# Designing a minibinder for a DUF4296 domain-containing protein

The target is a DUF4296 domain-containing protein from a Cyclobacteriaceae bacterium.

Target sequence: MACGQSNKHGKIMTHEQMVNYLIQLHIAEAQVQNLRLKKDSSMIVFDIYEKYLLEKNELSDTLFVNSYNYYLKNPIELETIYEAVVDSISVRKSKEDVLK

Starting binder: QLKFYEYVKKELKNSPILESEFERVKEVFEELLKEIKDPEEKKKLIEQYESLFEAMEKLEKEYIELLKEILENQ

Here is the predicted structure of the unmutated complex.
């Protein structure tokens, strides 16, 4: 039974999809925190932004939750994903320095 | 190991998303530990999740630096 070869979406997001989405999600959280809103207002704004990020990346909440749950039980793979997220955020800072 | 959890939880107060992610990882780790009886398998599981928690701590540090950068550019 050949499954998971769908290019549109699979049963589980790939490492690249996880990394890309998590980068956007954590940057979005930082941007919302910078608005310095009340806690309740920040949660509402972030929920709206999260929905936008899912739609923009052609992801569903169900696909992300299922994928994250899979990686939770596969810590070596999840560690690789988080290391790539860290590296990407660090490169963003270095890229700014290079733009002289 | 328990000291590591408490340290990480304190440092993640500024990122509700990362705090939630740590809680989910912690829950899964603890569930798996209950099921494993072989001491060598337990040791490997602990090492794997400790490494994962370290990567997540690095992300929290980069998140804090990102927040500072955004504020400075305002």
């Amino acid at each position: 039974m050949a499954c998971g070869q769908s290019n549109k979406h699979g049963k589980i997001m790939t490492h690249e999809q996880m990394v890309n989405y998590l980068i956007q999600l954590h940057i979005a959280e930082a941007q919302v925190q910078n608005l310095r809103l009340k806690k309740d207002s920040s949660m509402i704004v972030f929920d709206i932004y999260e929905k936008y990020l899912l739609e923009k990346n052609e992801l569903s909440d169900t696909l992300f939750v299922n994928s994250y749950n899979y990686y939770l039980k596969n810590p070596i793979e999840l560690e690789t994903i988080y290391e790539a997220v860290v590296d990407s955020i660090s490169v963003r800072k270095s890229k700014e320095d290079v733009l002289k | 190991q328990l000291k590591f959890y408490e340290y990480v939880k304190k440092e993640l107060k500024n990122s509700p998303i990362l705090e939630s992610e740590f809680e989910r990882v912690k829950e899964v780790f603890e569930e798996l530990l209950k099921e494993i009886k072989d001491p060598e398998e337990k040791k490997k599981l602990i090492e794997q999740y400790e490494s994962l928690f370290e990567a997540m701590e690095k992300l929290e540090k980069e998140y804090i630096e990102l927040l500072k950068e955004i504020l400075e550019n305002q």

All structures and outcomes here are computed predictions, with no binding measurements behind them.

## The two helices facing the target

What happens on changing tyrosine 63 to histidine, where the binder's third helix rests on the target's Glu29 and Ala30? The mutant scores level with the starting design, which remains the reference, meaning the best design so far. Histidine keeps that packing and adds a hydrogen bond to target Gln33, so a smaller, more polar ring seems an adequate substitute.

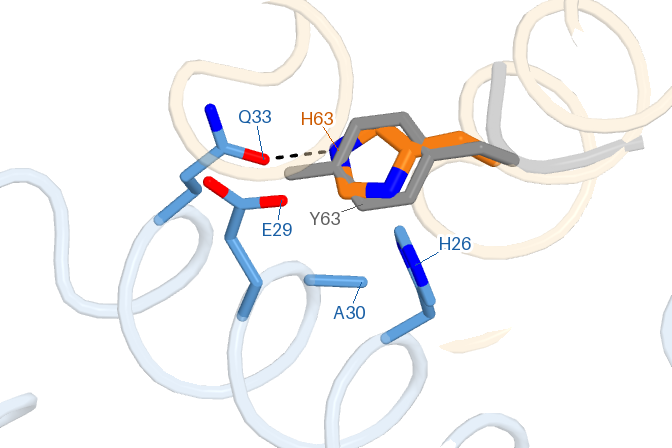
Tyrosine 63 to histidine near target Glu29, Ala30 and Gln33, with the old side chain gray, the new one orange and target residues blue. Each close-up shows one of several predicted models, with close polar atoms joined by dashes; the discussion ignores those that don't recur across predictions.

How does the binder respond to leucine 18 to asparagine, valine 25 to tyrosine, glutamine 48 to leucine and methionine 56 to tryptophan? The originals touch, respectively, target His26, Leu72, the Pro75–Ile76 pair and Tyr82. The predicted effect is strongly negative, and no reliable complex emerges. The larger rings may crowd the interface, but the step singles out no mutation.

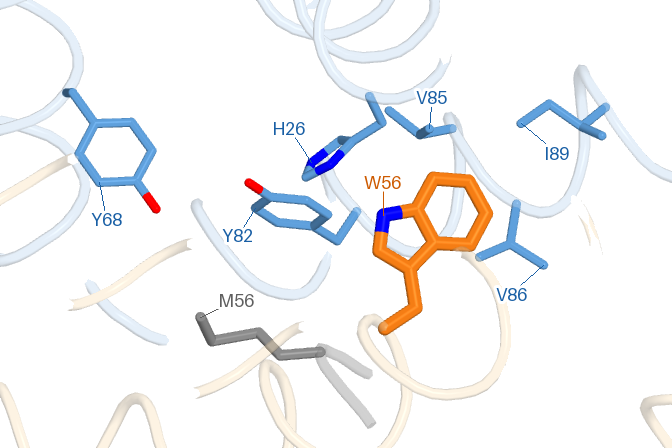
Methionine 56 to tryptophan, with target His26, Tyr68 and Tyr82.

What about glutamate 21 to lysine, arginine 24 to methionine, leucine 66 to lysine and leucine 71 to glutamate? Binder Glu21 hydrogen-bonds to target His26 and Tyr82, and binder Arg24 to target Asn69. The leucines meet the target's Ile27 and Ala30 and, faintly, Asn34. This set scores far below the reference, with its placement uncertain. Lost hydrogen bonds and charge on a nonpolar contact could both contribute.

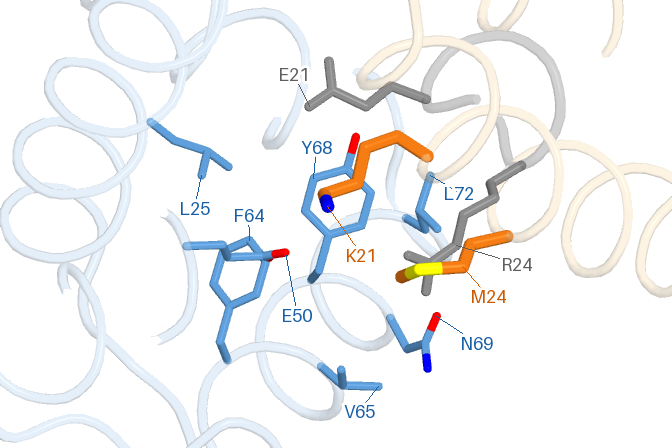
Glutamate 21 to lysine and arginine 24 to methionine, with target Tyr68, Asn69 and Leu72.

How do asparagine 14 to tyrosine, arginine 24 to glutamate, glutamate 62 to asparagine and glutamate 69 to lysine fare? On the target, the first grazes Gln33, the second touches Tyr68, Asn69 and Leu72, the third hydrogen-bonds to Ser90, and the fourth pairs with Arg92 near the like-charged Glu96. The combination is disfavored by the calculation. Binder Asn62 keeps its bond and Lys69 forms a salt bridge with target Asp97, but binder Tyr14 makes no lasting contact and Glu24 retains only target Leu72. The losses may outweigh the new pairing.

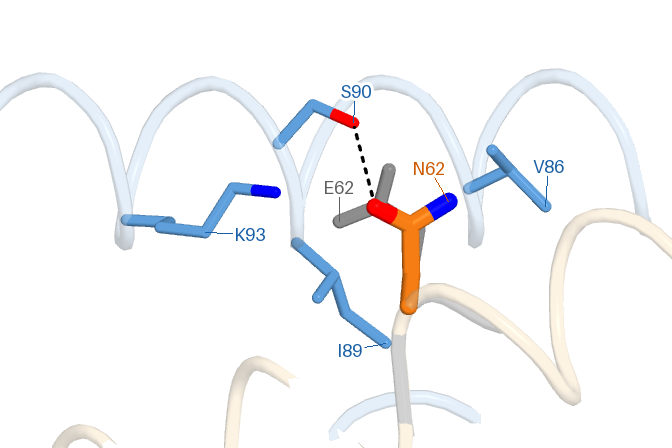
Glutamate 62 to asparagine, with target Val86, Ile89 and Ser90.

Does isoleucine 70 to leucine matter, late in the third helix against target Ala30 and Asn34? It is predicted to stabilize the complex and becomes the reference. Leucine also reaches target Gln31, while binder Leu67 gains contact with target Gln33. Branching farther from the backbone probably suits both the helix and this surface.

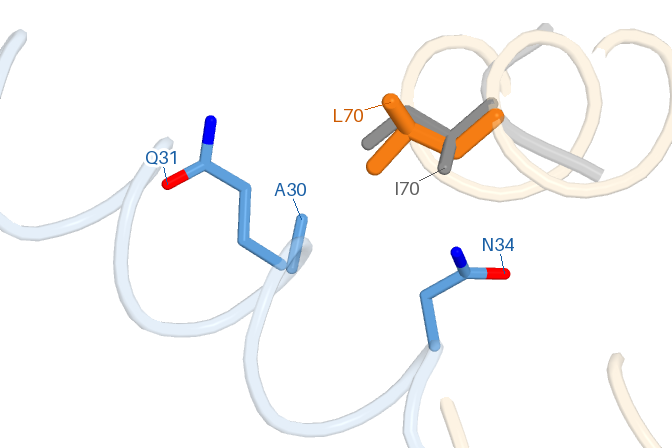
Isoleucine 70 to leucine, with target Ala30, Gln31 and Asn34.

## Around the target's His26 and Tyr82

What follows from glutamate 21 to isoleucine, glutamine 48 to tyrosine, leucine 52 to glycine and leucine 71 to isoleucine? The glutamate bonds to target His26 and Tyr82, and the glutamine lies on target Pro75 and Ile76. Binder Leu52 nestles among target Pro75, Leu78, Glu79 and Tyr82, while binder Leu71 brushes target Asn34 and Arg36. The calculation strongly disfavors the set and cannot settle on a binding arrangement. Removing hydrogen bonds and a well-packed side chain together is a plausible cause.

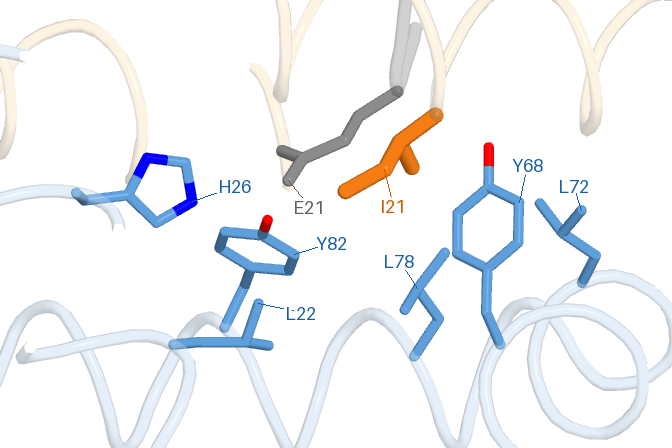
Glutamate 21 to isoleucine, with target His26, Tyr68 and Tyr82.

Can the binder take proline 16 to lysine, arginine 24 to phenylalanine, leucine 59 to threonine and leucine 67 to serine? The proline skims target Glu29 and Gln33, and the arginine lies on target Leu72. The first leucine sits among the target's His26, Tyr82, Val85 and Val86, the second on its Gln33. The result falls far below the reference, without a dependable pose. Threonine may underfill a largely nonpolar site, though its share is unknown.

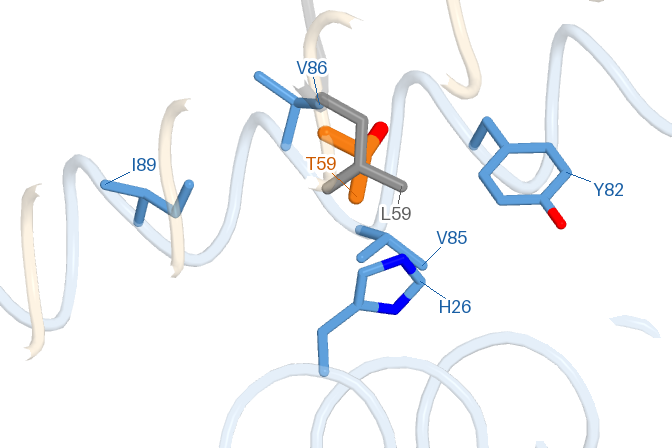
Leucine 59 to threonine, with target His26, Tyr82, Val85 and Val86.

What does isoleucine 64 to glutamine do, at a third-helix position with no consistent target contact? The predicted effect is neutral, and the mutation is not kept. Glutamine also stays clear of the target, which probably explains the indifference.

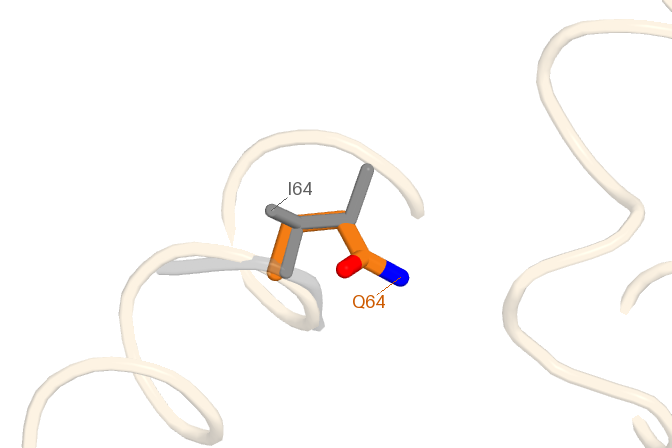
Isoleucine 64 to glutamine, with no target residue near enough to draw.

And leucine 67 to phenylalanine, where the binder leans on target Gln33? This is predicted to destabilize the complex greatly. Yet the ring touches target Gln33 and Asn34, and binder Tyr63 gains a hydrogen bond to that same glutamine. These contacts do not explain the drop.

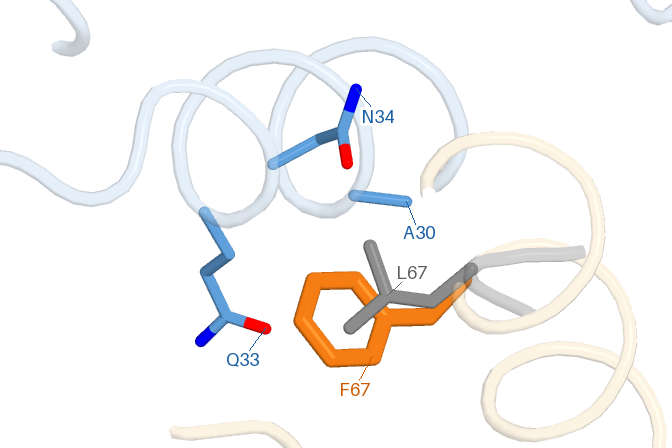
Leucine 67 to phenylalanine, with target Ala30, Gln33 and Asn34.

What is the effect of isoleucine 17 to glycine? Early in the second helix, this side chain fits against target Leu25, His26, Glu29 and Phe46. The mutant scores far below the reference. Only the backbone hydrogen bond to target Glu29 survives, suggesting that the site needs a side chain to fill it. Glycine may also loosen the helix.

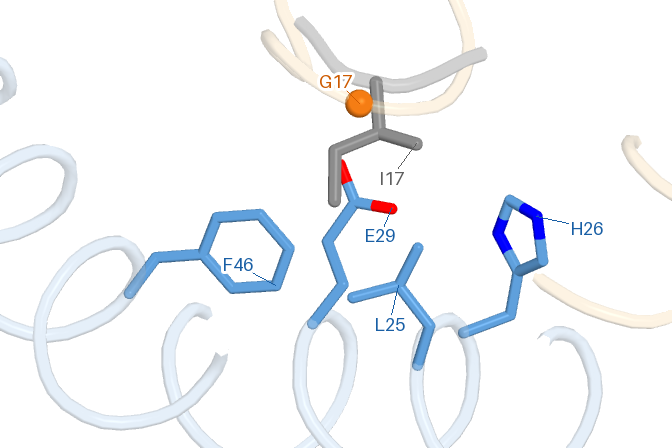
Isoleucine 17 to glycine, with target Leu25, His26, Glu29 and Phe46.

Where do valine 25 to isoleucine, tyrosine 49 to valine, tyrosine 63 to serine and leucine 71 to threonine lead? Binder Val25 touches target Leu72, and binder Tyr49 bonds to that residue's backbone while covering target Pro75. The other two meet target Glu29 and Ala30 and, lightly, Asn34 and Arg36. The predicted effect is sharply negative, leaving no trustworthy model of the complex. Losing both tyrosines may strip away too much surface.

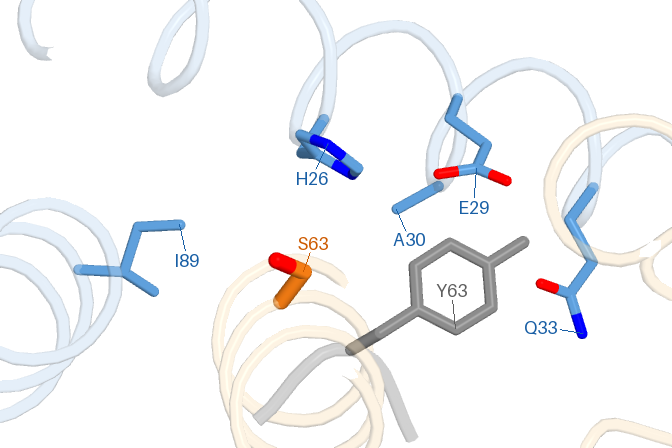
Tyrosine 63 to serine, with target His26, Glu29, Ala30 and Gln33.

How does leucine 18 to histidine play out, where the second helix presses on target His26? The calculation disfavors it heavily. The new ring only grazes target His26 and Glu29. Its rigid, polar shape may fit poorly here, since lighter contact need not cost this much.

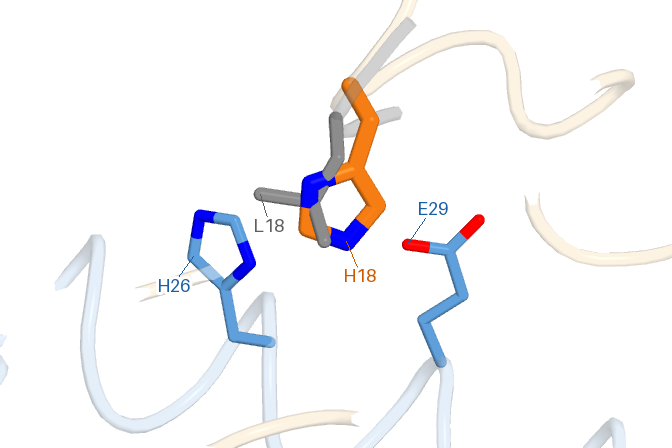
Leucine 18 to histidine, with target His26 and Glu29.

## The target's Leu72 patch and Glu29–Asn34 stretch

What comes of arginine 24 to aspartate, tyrosine 49 to arginine and leucine 70 to glycine? The first two engage target Leu72, the tyrosine also covers target Pro75, and the leucine spans target Ala30, Gln31 and Asn34. Together they are predicted to destabilize the complex severely, and the binder finds no convincing position. Packing may suffer at both patches at once.

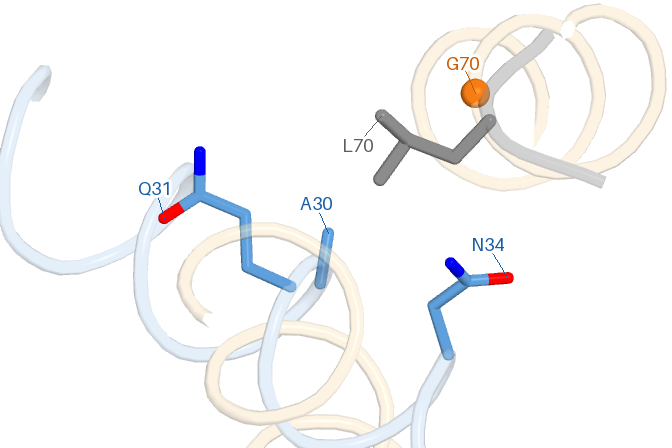
Leucine 70 to glycine, laid onto the earlier design's pose, with target Ala30, Gln31 and Asn34.

What if glutamate 21 to leucine, arginine 24 to leucine, tyrosine 49 to methionine and leucine 52 to isoleucine come together? The originals bond to target His26, Tyr82 and the Leu72 backbone, and pack across the target surface that includes Pro75 and Leu78. The variant scores well below the reference, a large drop, and its docking is unresolved. Nonpolar replacements cannot make those hydrogen bonds, which may be part of the cause.

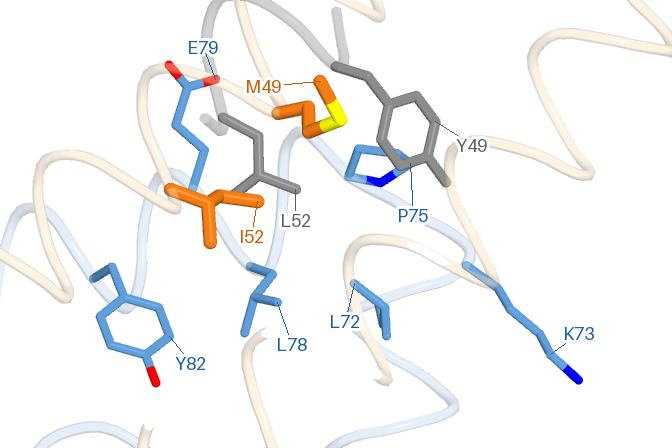
Leucine 52 to isoleucine and tyrosine 49 to methionine, with target Leu72, Pro75, Leu78 and Tyr82.

How about isoleucine 17 to glutamine, tyrosine 63 to lysine, isoleucine 64 to glutamine and leucine 71 to glutamine? The first occupies the site by target Leu25 and Phe46, and the second covers target Glu29 and Ala30. The third has no stable partner, and the fourth skims target Asn34 and Arg36. The predicted effect is positive, so all four enter the reference.

Binder Gln17 keeps most of the old packing and the backbone bond. Binder Lys63 hydrogen-bonds to target His26 and forms a salt bridge with target Glu29, while binder Gln71 settles on target Arg36 and binder Gln64 just reaches target Gln33. Nearby, binder Asn14 gains a backbone bond to that glutamine, though binder Glu21 and Val28 lose some packing. The salt bridge is an attractive explanation, but only the mutation at 64 has been tried alone, without effect.

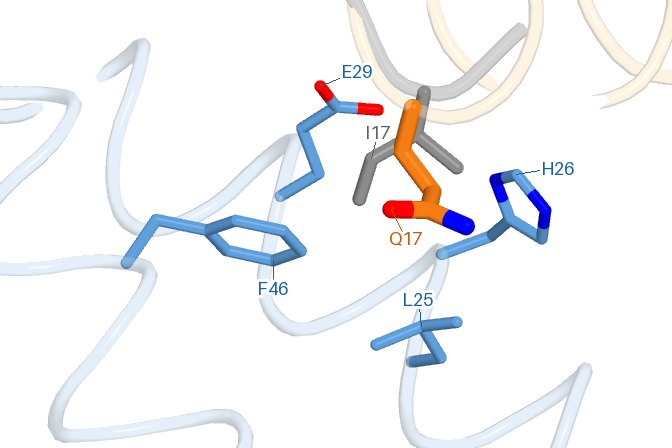
Isoleucine 17 to glutamine, with target Leu25, His26, Glu29 and Phe46.

What do leucine 18 to alanine, arginine 24 to leucine and leucine 70 to phenylalanine do? These positions rest on target His26, Tyr68 and the Ala30, Gln31 and Asn34 patch, respectively. The calculation shows no preference, and the reference stands. Binder Ala18 makes only faint contact, Leu24 adds packing on target Leu72, and binder Phe70 keeps the same partners. Gains and losses may cancel. Alanine's apparent tolerance suggests that histidine's earlier trouble at 18 goes beyond lost packing.

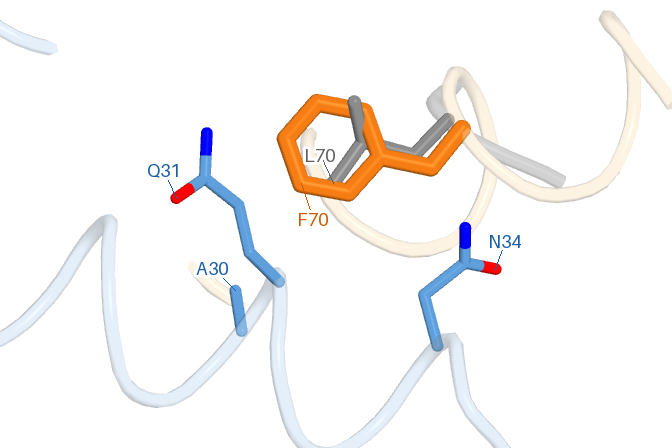
Leucine 70 to phenylalanine, with target Ala30, Gln31 and Asn34.

## Along the target's Glu79–Asp97 face

How does the complex respond to tyrosine 49 to phenylalanine, leucine 59 to glutamate, lysine 63 to leucine and leucine 66 to lysine? The tyrosine bonds to the target's Leu72 backbone, and the lysine to its His26 and Glu29. The leucines pack around target Tyr82, Val85 and Val86, and on target Ile27 and Ala30. The set is strongly disfavored by the calculation and yields no credible pose. Removing polar links while charging nonpolar contacts probably does compound damage.

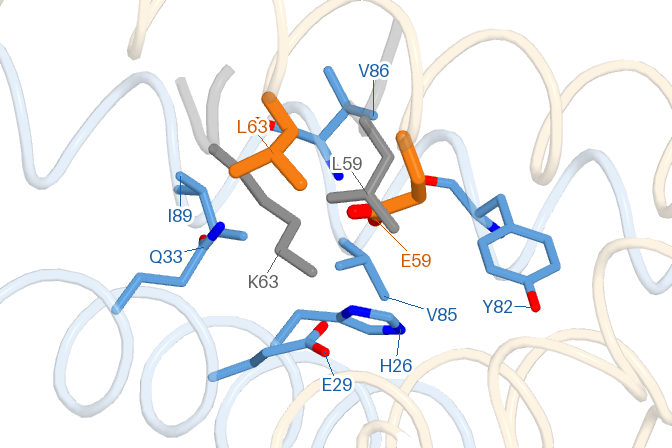
Leucine 59 to glutamate and lysine 63 to leucine, laid onto the earlier design's pose, with target His26, Glu29, Tyr82 and Val86.

What changes with glutamine 1 to asparagine, leucine 32 to arginine and glutamate 69 to serine? The first two have no regular target partner, and the glutamate lies against target Lys93. This step scores above the reference and replaces it. Binder Asn1 stays out of contact, Arg32 hydrogen-bonds to the backbone of target Lys73, and binder Ser69 bonds to target Asp97. Binder Glu62 and Leu66 gain packing on target Ile89, though the leucine leaves target Ala30. The new bonds, or less negative charge beside target Glu96 and Asp97, could account for the gain.

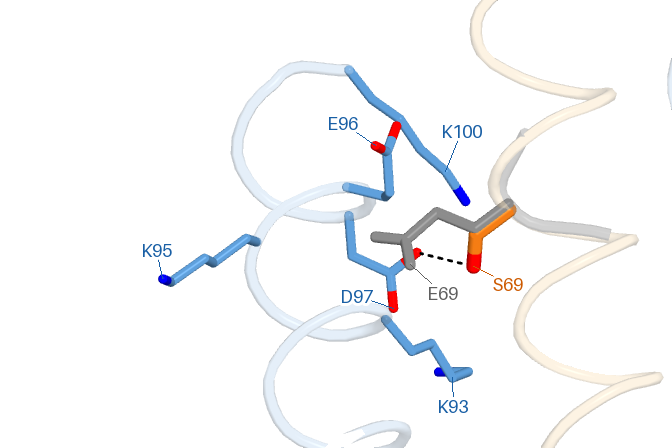
Glutamate 69 to serine, with target Lys93, Glu96 and Asp97.

Does serine 51 to glycine make a difference, where the third helix hydrogen-bonds to target Glu79? The mutant scores about even with the reference and is not adopted. Glycine loses the bond and hardly reaches the glutamate, so that interaction seems to contribute little.

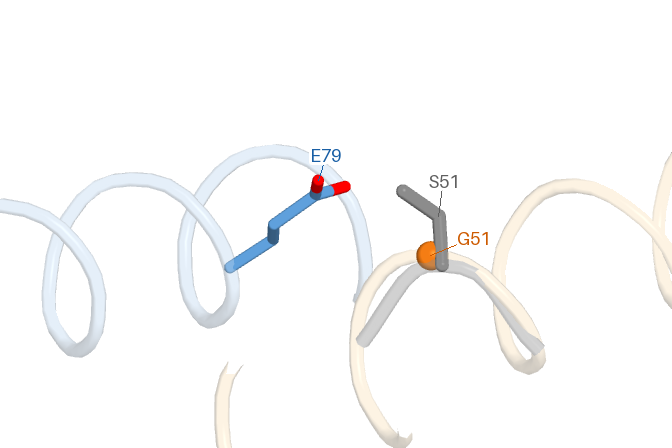
Serine 51 to glycine, with target Glu79.

## What the target wants from a binder

The best design carries leucine at 70; glutamine at 17, 64 and 71; lysine at 63; asparagine at 1; arginine at 32; and serine at 69. It scores far above the start, with a confidently modelled interface.

Final binder: NLKFYEYVKKELKNSPQLESEFERVKEVFEERLKEIKDPEEKKKLIEQYESLFEAMEKLEKEKQELLKSLQENQ

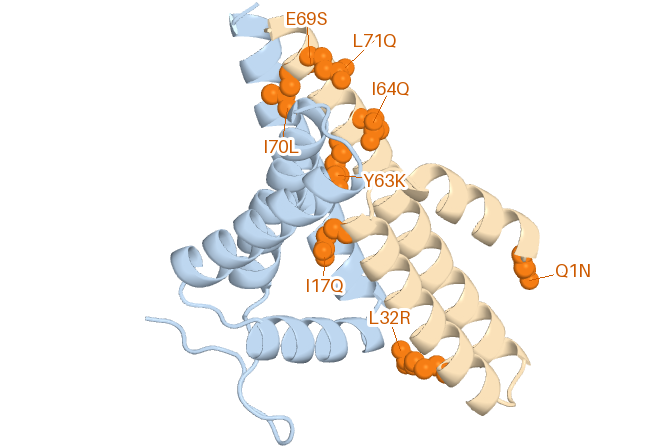
The final complex, with the target pale blue, the binder pale orange and side chains that differ from the start as orange spheres.

The predictions favor a packed center. Binder Leu52, Met56 and Leu59 surround target Tyr82, binder Glu21 bonds to that tyrosine and target His26, and binder Tyr49 bonds to the target's Leu72 backbone. Every variant altering these positions fares much worse, although always with other mutations present.

Single mutations give firmer guidance. Binder position 17 needs a side chain against target Leu25 and Phe46, and glutamine appears to serve as well as isoleucine. Leucine is favored over isoleucine at 70, over histidine at 18 and over phenylalanine at 67. Binder positions 51 and 64 look permissive.

Around that center, the calculation favors combinations with matched polar partners: binder Lys63 by target Glu29, binder Arg32 by the target's Lys73 backbone, and binder Ser69 by target Asp97. It argues against glycine at packed sites, charges replacing the binder's Leu59 or Leu66, and assuming that more contacts mean tighter predicted binding.